Side-chain changes in a nanobody designed against a DXP reductoisomerase C-terminal domain-containing protein

The starting design was a 119-residue nanobody (VHH), modelled against a largely helical surface of a DXP reductoisomerase C-terminal domain-containing protein from Alphaproteobacteria. All structures and binding effects here come from computation rather than measurement.

Target: MKRLDLAQISRLDFEAPDDTQFPALRMAREALRQGGFAPTILNAANEIAVAAFLDRRIGFLDITSVVENCLAAFPHSEPDSLESIYDMDARVRAQADICIKALA

Starting design: QVKLEESGGGLVQAGRSLRLSCAASEHLFSRKFMGWFRQAPGKERESVAVIVTDKGKTSYADSVKGRFTISRDNAKKTLYLQMNSLKPEDTAVYYCAAFQGSFGGRSSWGQGTQVTVSS

The two are predicted to dock like this:
Amino acid sequence: MKRLDLAQISRLDFEAPDDTQFPALRMAREALRQGGFAPTILNAANEIAVAAFLDRRIGFLDITSVVENCLAAFPHSEPDSLESIYDMDARVRAQADICIKALA
Amino acid sequence: QVKLEESGGGLVQAGRSLRLSCAASEHLFSRKFMGWFRQAPGKERESVAVIVTDKGKTSYADSVKGRFTISRDNAKKTLYLQMNSLKPEDTAVYYCAAFQGSFGGRSSWGQGTQVTVSS
């Protein structure tokens, strides 16, 4: 696993910047606050991007780039059915794959 | 201030070609991702093509692979979508978009250009 290491990340849990930890936490917190489709988009995009990173197709910083692209590309409106959530999940996974192929 | 402005849409017969253009400000043209999206009547907006601006690599939705090509002209700050072998299913409003690709980053979208493909 490749990490961004500005200040030896393992020793910076609370007192120094940890770009790899803080951006992910901020994205998750913001998605939960927004509600609607935002948590669905975040989860689907993140799962696809992390898998691609572990397969060494993209770099660590590319995970955030893919997730933010997907969050910006799809509406955060309220789902009107379970089926709409399922459809959004599939559409986000397809977009994430498109972005990953352009990043690889 | 002009952000993103699409042009080149219109009515075209199936099997023919169109090229869409998207004029961008320098700030938006340097964003990490640029791309084309489309929204057909009664359907959700979908991705058509994406380009990663610093490396120029591209990727396409399966429905347009082999028929559509995304490209950029750095001197003109213009993004293009060459659409060949058009089908009625390609009928949609086409949007140019630029994405920052960083935490809290925003997207910018054009107003769209209509492409109508007659059979």

Numbering is sequential along each chain, with no antibody scheme. The binder's CDR2 lay along target Ile98 to Ala104, its framework met target Ala73, Arg91 and Gln95, and CDR1 rested around target Ser65. CDR3 reached from target Ala72 and Glu68 to Arg26. Each trial altered the best design so far, the incumbent, and all changes were in the binder.

Trial 1 was Gly101→Asn + Phe103→Glu + Ser107→Trp, all in CDR3. Gly101 had a backbone hydrogen bond to target Ser65, Phe103 lay against target Arg26 and Met27, and Ser107 touched target Ala72 and bonded to its backbone. The prediction was a worse binder. Trp107 gained contacts with target Asn69, Ala72 and Ala73, but Asn101 lost the bond and Glu103 found no stable partner. Those losses may have outweighed the gain.

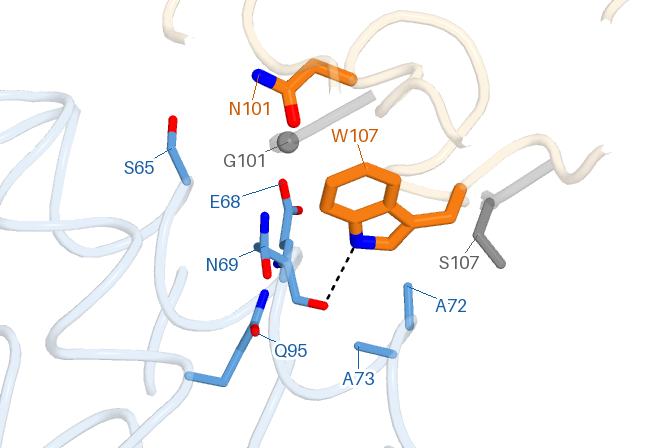
Ser107→Trp and Gly101→Asn near target Ser65, Asn69 and Ala72, with old side chains gray, new ones orange and target residues blue. Dashes in these pictures mark polar contacts in a single prediction; a bond that most other predictions lack is treated as absent in the text.

Trial 2 took Ser107→Trp alone, replacing the serine bonded to target Ala72. Of the incumbent and this variant, the better predicted binder was the incumbent, by far. The variant could not be placed reliably. An indole may be hard to fit so close to the helix, although it had found room in trial 1.

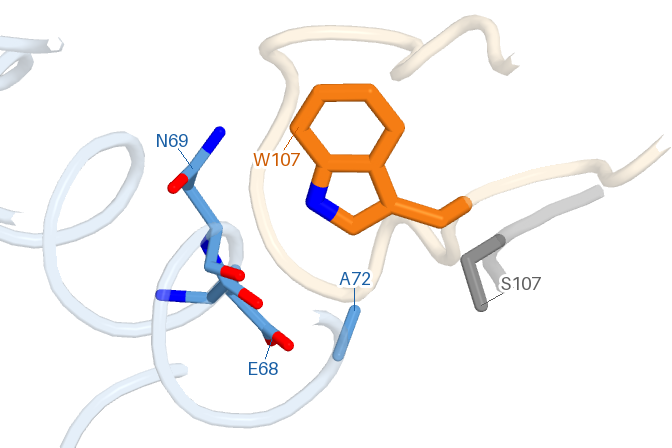
Ser107→Trp beside target Glu68, Asn69 and Ala72.

Trial 3, Gly56→Asp, altered a CDR2 residue with no lasting target contact. The change was predicted to be roughly affinity-neutral and was not kept. The aspartate also stayed clear of the target, so its charge presumably had little to act on.

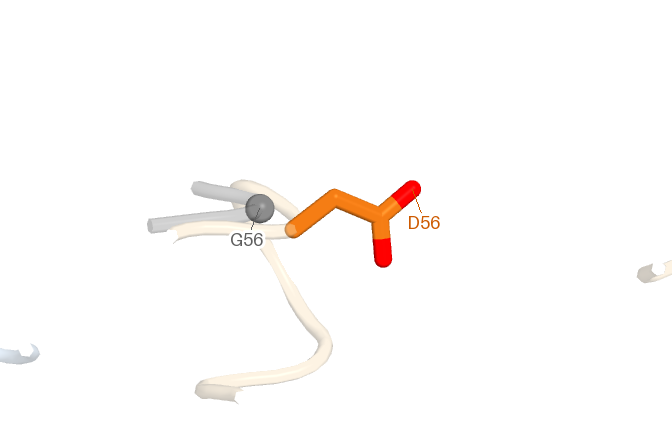
Gly56→Asp, with no target residue near enough to draw.

Trial 4, Phe103→Asp, removed the ring lying on target Arg26 and Met27. Grafting it onto the incumbent greatly loosened the modelled grip, and no dependable pose emerged. An acid might seem a natural partner for arginine, but a short, strongly hydrated carboxylate probably substitutes poorly for nonpolar packing, especially with target Glu68 nearby.

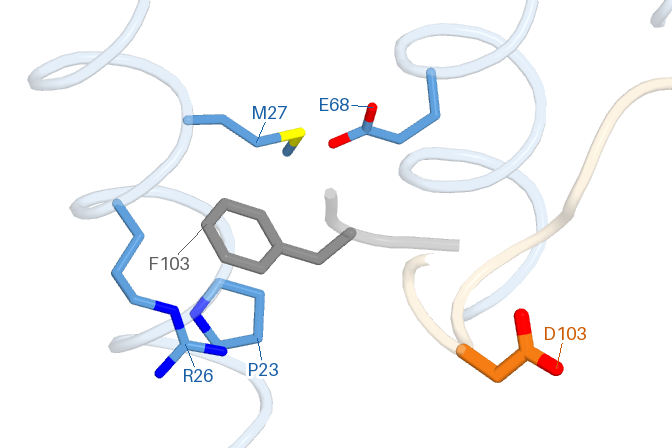
Phe103→Asp laid onto the earlier design's pose, near target Arg26, Met27 and Glu68.

Trial 5, Lys32→Thr, shortened a CDR1 side chain that rested on target Ser65. Adding it was expected to make binding much weaker. The binder's placement became uncertain. Threonine lacks lysine's reach and positive charge, either of which could matter near target Asp62.

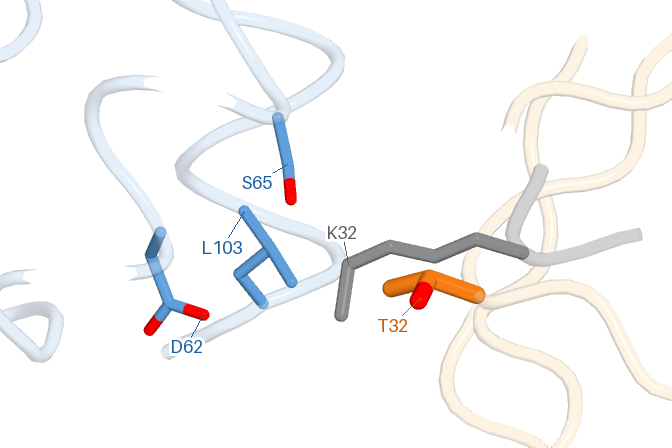
Lys32→Thr near target Asp62, Ser65 and Leu103.

Trial 6 was Ser59→Thr in CDR2. The serine hydrogen-bonded to the backbone of target Ile98 and sat against that residue, Lys101 and Ala102. The result was a far worse predicted binder, without a trustworthy pose. Threonine keeps the hydroxyl, so its extra methyl probably crowded a snug site or turned the hydroxyl away.

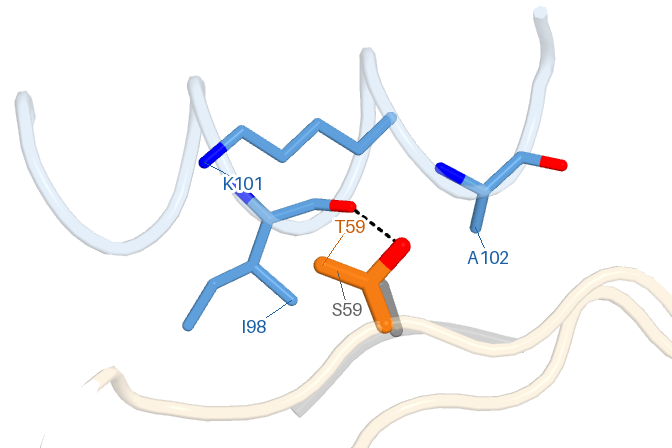
Ser59→Thr against target Ile98, Lys101 and Ala102.

Trial 7, Phe33→Tyr, modified the CDR1 ring nestled among target Ser65, Asn69, Cys99 and Leu103. Between incumbent and variant, the prediction strongly favored the incumbent. No convincing arrangement was found for the variant. The added hydroxyl may have lacked both space and a bonding partner in this partly nonpolar hollow.

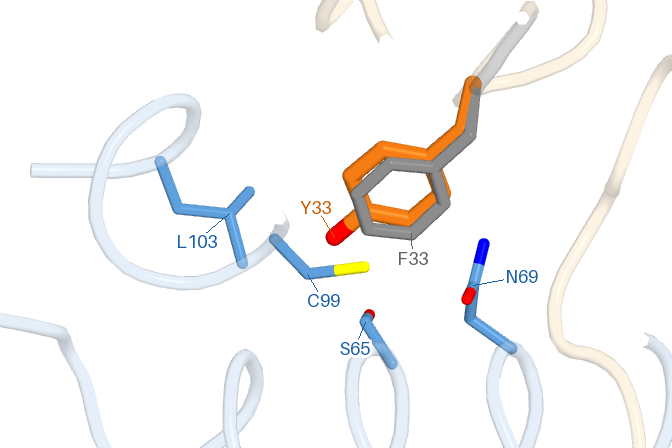
Phe33→Tyr laid onto the earlier design's pose, among target Ser65, Asn69, Cys99 and Leu103.

Trial 8, Lys32→Ile, again replaced the lysine touching target Ser65. It was computed to be strongly affinity-reducing, and the pose was unresolved. Polar threonine and nonpolar isoleucine had fared alike, suggesting that the lost charge or length, or their shared branching near the backbone, was responsible.

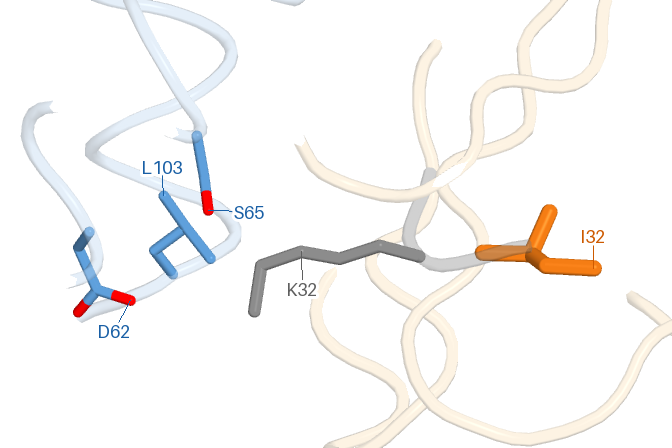
Lys32→Ile near target Asp62, Ser65 and Leu103.

Trial 9 combined Phe33→Tyr + Gly101→Asp + Gly105→Ala. Phe33 occupied the hollow by target Cys99, Gly101 bonded to target Ser65, and Gly105 grazed target Glu68. Together they loosened the predicted grip severely, leaving no reliable pose. The tyrosine had done as much alone, so little could be inferred about the other two changes.

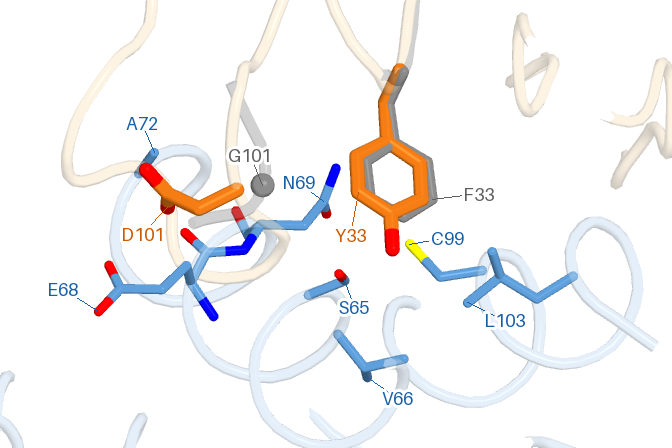
Phe33→Tyr and Gly101→Asp laid onto the earlier design's pose, near target Ser65, Glu68, Cys99 and Leu103.

Trial 10 was Val50→Ala + Ser59→Thr + Ser102→Ala. Val50 and Ser59 both met target Ile98, while Ser102 brushed target Thr64 and Glu68. Binding was expected to become much weaker, and the complex could not be modelled with confidence. Thr59 was a sufficient explanation, and trimming its neighbor Val50 evidently did not rescue it in this combination.

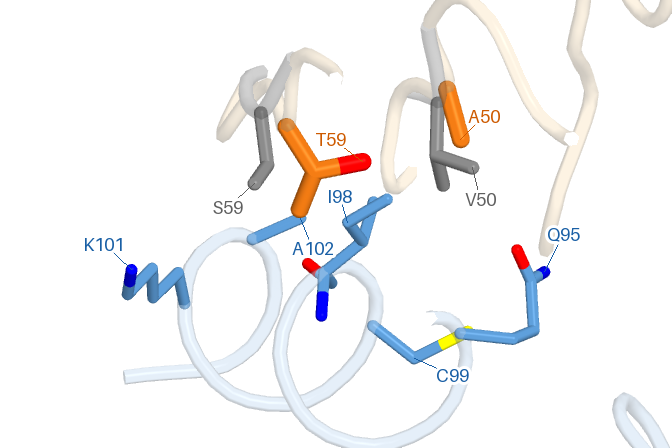
Ser59→Thr and Val50→Ala laid onto the earlier design's pose, near target Gln95, Ile98 and Ala102.

Trial 11 was Gln100→Ile + Phe103→Gly + Gly105→Ala. Gln100 had no regular partner, Phe103 covered target Arg26 and Met27, and Gly105 skimmed target Glu68. This gave a worse predicted binder. Ile100 stayed off the target, Gly103 and Ala105 touched it only lightly, and the binder's Arg45 and Gly101 lost hydrogen bonds. The loop seemed to have surrendered contacts without finding replacements.

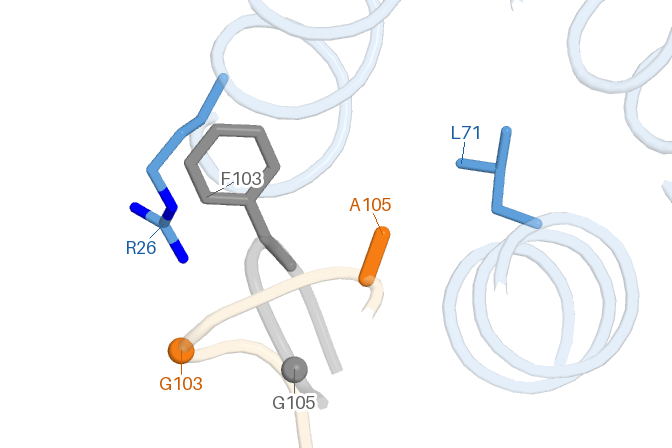
Phe103→Gly and Gly105→Ala near target Arg26 and Leu71, with the old binder laid onto the new pose.

Trial 12 was Phe33→Gln + Val52→Met + Ser107→Pro. Phe33 sat by target Cys99 and Leu103, Val52 against target Ala102 and Leu103, and Ser107 on target Ala72. Of the two designs, the incumbent was by far the better predicted binder. The variant had no credible pose. Lost aromatic packing, a longer side chain and a stiffened backbone were all plausible causes and could not be separated.

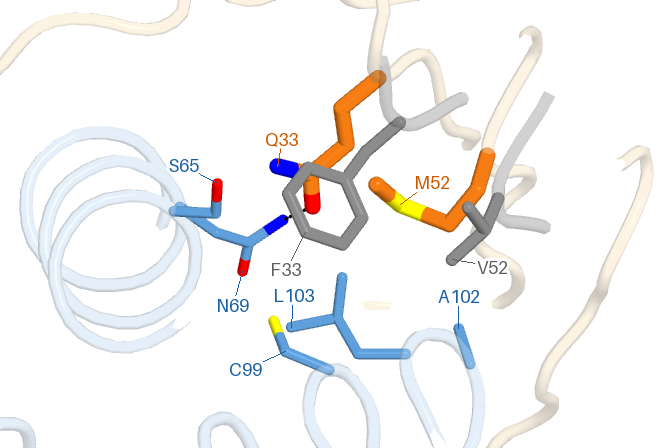
Phe33→Gln and Val52→Met near target Asn69, Cys99, Ala102 and Leu103.

Trial 13, Ser107→Ala, deleted the hydroxyl of the serine bonded to target Ala72. It was predicted to be affinity-enhancing, and the variant became the incumbent. Ala107 only grazed target Ala72, and the binder's Arg45 and Gly104 each lost a hydrogen bond, so the contacts did not explain the gain. Possibly a small nonpolar residue let CDR3 settle more comfortably.

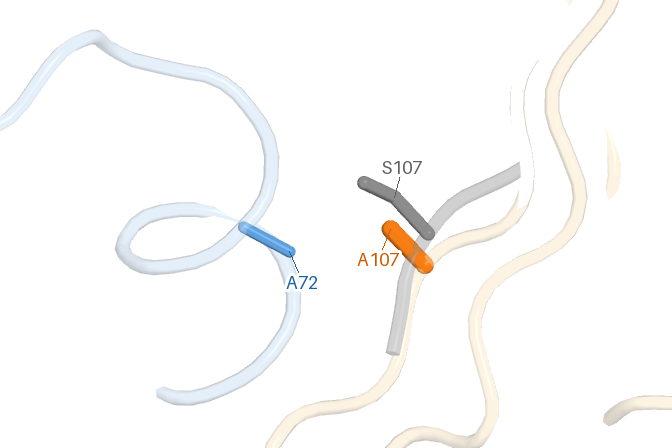
Ser107→Ala beside target Ala72.

Trial 14 was Phe103→Gly + Gly104→Ile + Gly105→Ala. In the new incumbent, Phe103 lay on target Pro23, Arg26 and Met27, Gly104 brushed target Glu68, and the Gly105 backbone bonded to that glutamate. Grafting in the three changes improved the modelled grip, and all were carried forward.

The Gly103 backbone now hydrogen-bonded to target Arg26 and Glu68, and Ala105 rested on target Glu68 and Leu71. Ile104 made little contact, and Gly101 lost its bond to target Ser65. Two of these changes had also appeared in trial 11, so the benefit probably depended on the shape of the whole loop, here with Ile104 and Ala107 present and Gln100 retained.

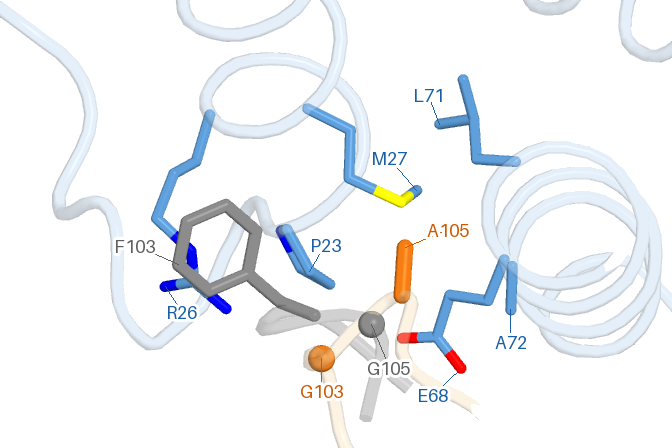
Phe103→Gly and Gly105→Ala near target Arg26, Glu68 and Leu71.

Trial 15 was Val52→Ala + Asp54→Ala + Ile104→Gly. Val52 contacted target Ala102 and Leu103, Asp54 had no steady partner, and Ile104 lightly touched target Glu68. Adding these was expected to weaken binding. Ala52 no longer reached target Leu103, and Gly104 merely grazed target Arg26. Lost nonpolar packing or a floppier CDR3 may have outweighed new contacts from CDR1 to target Ser65 and Asn69.

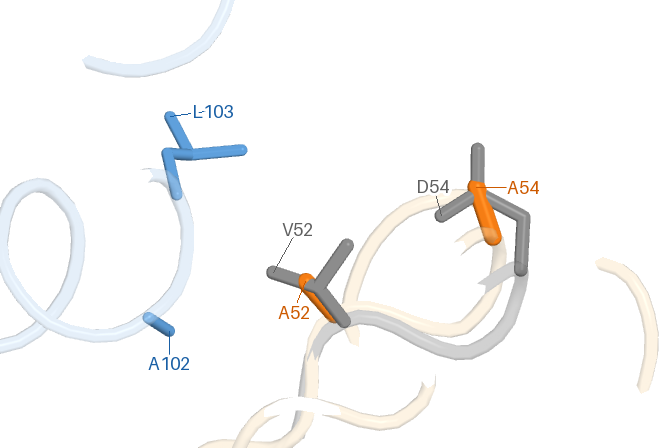
Val52→Ala and Asp54→Ala, with target Ala102 and Leu103.

Trial 16, Ser102→Gly, removed a side chain that scarcely met target Glu68. The prediction was a far worse binder. Yet Gly102 gained a backbone hydrogen bond to that glutamate, and the binder's Lys32 gained contact with target Ser65. The contacts therefore offered no explanation, although three consecutive glycines may have left the loop too flexible.

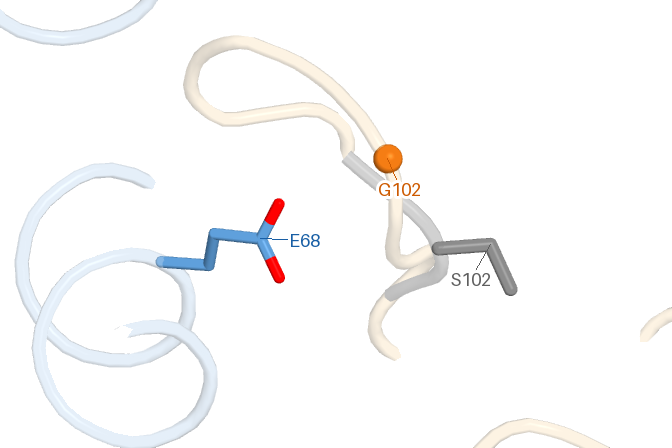
Ser102→Gly beside target Glu68.

Trial 17 was Phe99→Glu + Ile104→Gly + Arg106→Tyr. Phe99 covered target Asn69, Ala72 and Ala73, while Ile104 and Arg106 just reached target Glu68 and Ala72, respectively. Of incumbent and variant, the incumbent was predicted to bind far better. Glu99 sat close to the like charge of target Glu68, Ala105 lost its packing, and Gly104 and Tyr106 stayed peripheral. Repulsion and the missing ring were likely contributors, though no change was isolated.

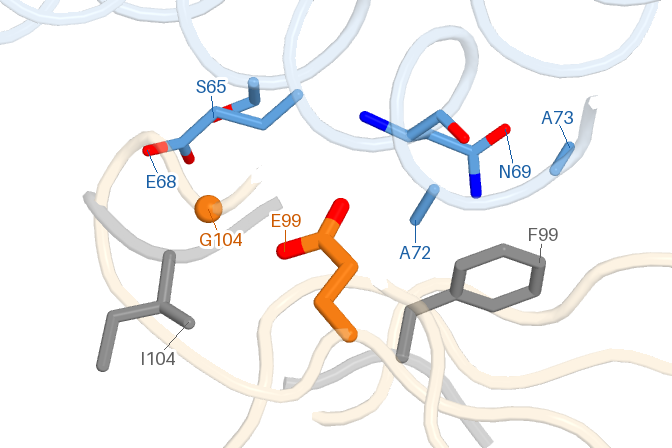
Phe99→Glu and Ile104→Gly, with target Glu68, Asn69, Ala72 and Ala73.

Trial 18, Gly101→Leu, added a side chain where glycine had only skimmed target Glu68. It was computed to be strongly affinity-reducing. Leu101 pressed against target Ser65, Glu68 and Asn69, but Gly103 lost its bond to that glutamate and Ala105 left target Leu71. The leucine probably displaced the loop, consistent with the poorer predictions for the earlier combinations containing Asn101 or Asp101.

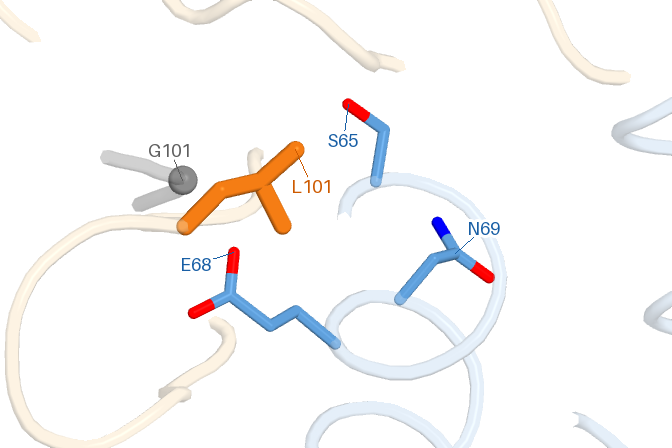
Gly101→Leu against target Ser65, Glu68 and Asn69.

Trial 19, Arg106→His, exchanged a residue in marginal contact with target Ala72. Grafting it in left the predicted grip essentially unchanged, and the incumbent was retained. Histidine touched the same alanine just as lightly, suggesting that this side chain contributed little to the interface.

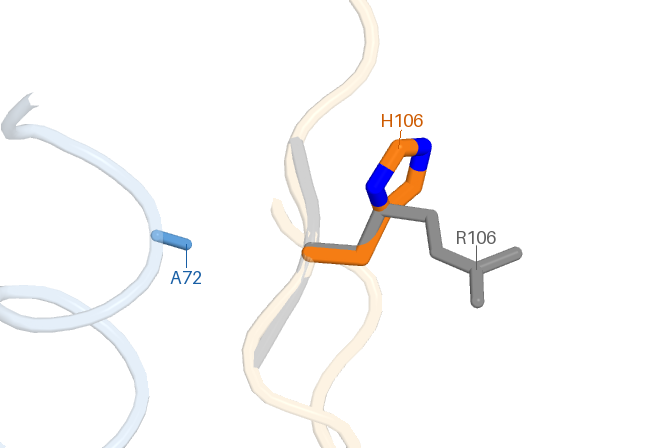
Arg106→His beside target Ala72.

The best design overall was that of trial 14, carrying Phe103→Gly + Gly104→Ile + Gly105→Ala + Ser107→Ala. It was predicted to bind far better than the starting design, with a confidently modelled interface.

Final design: QVKLEESGGGLVQAGRSLRLSCAASEHLFSRKFMGWFRQAPGKERESVAVIVTDKGKTSYADSVKGRFTISRDNAKKTLYLQMNSLKPEDTAVYYCAAFQGSGIARASWGQGTQVTVSS

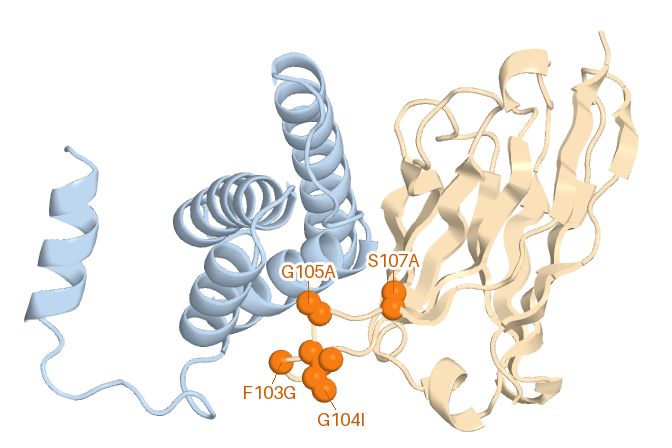
The whole final complex, with the target pale blue, the binder pale orange and side chains differing from the start as orange spheres.

Against this target, the predictions favored nonpolar side chains on the helices: the binder's Phe33 by target Cys99 and Leu103, Phe99 over target Ala72 and Ala73, and Val50 and Val52 along target Ile98 to Leu103. They also favored a small hydroxyl at binder position 59 and a lysine at 32, which finally formed a salt bridge with target Asp62. Framework contacts with target Ala73, Arg91 and Gln95 persisted but were not tested directly.

In CDR3, the predictions favored Gly101, Ser102 and Ala107, with Gly103, Ile104 and Ala105 as a set that presented backbone to target Arg26 and Glu68 and a methyl group to target Leu71. They argued against enlarging binder positions 33, 59, 101 or 107, placing acids near target Glu68, or making the loop more flexible at 102. Peripheral positions 56 and 106 tolerated the changes tried, and extra contacts alone did not ensure tighter predicted binding.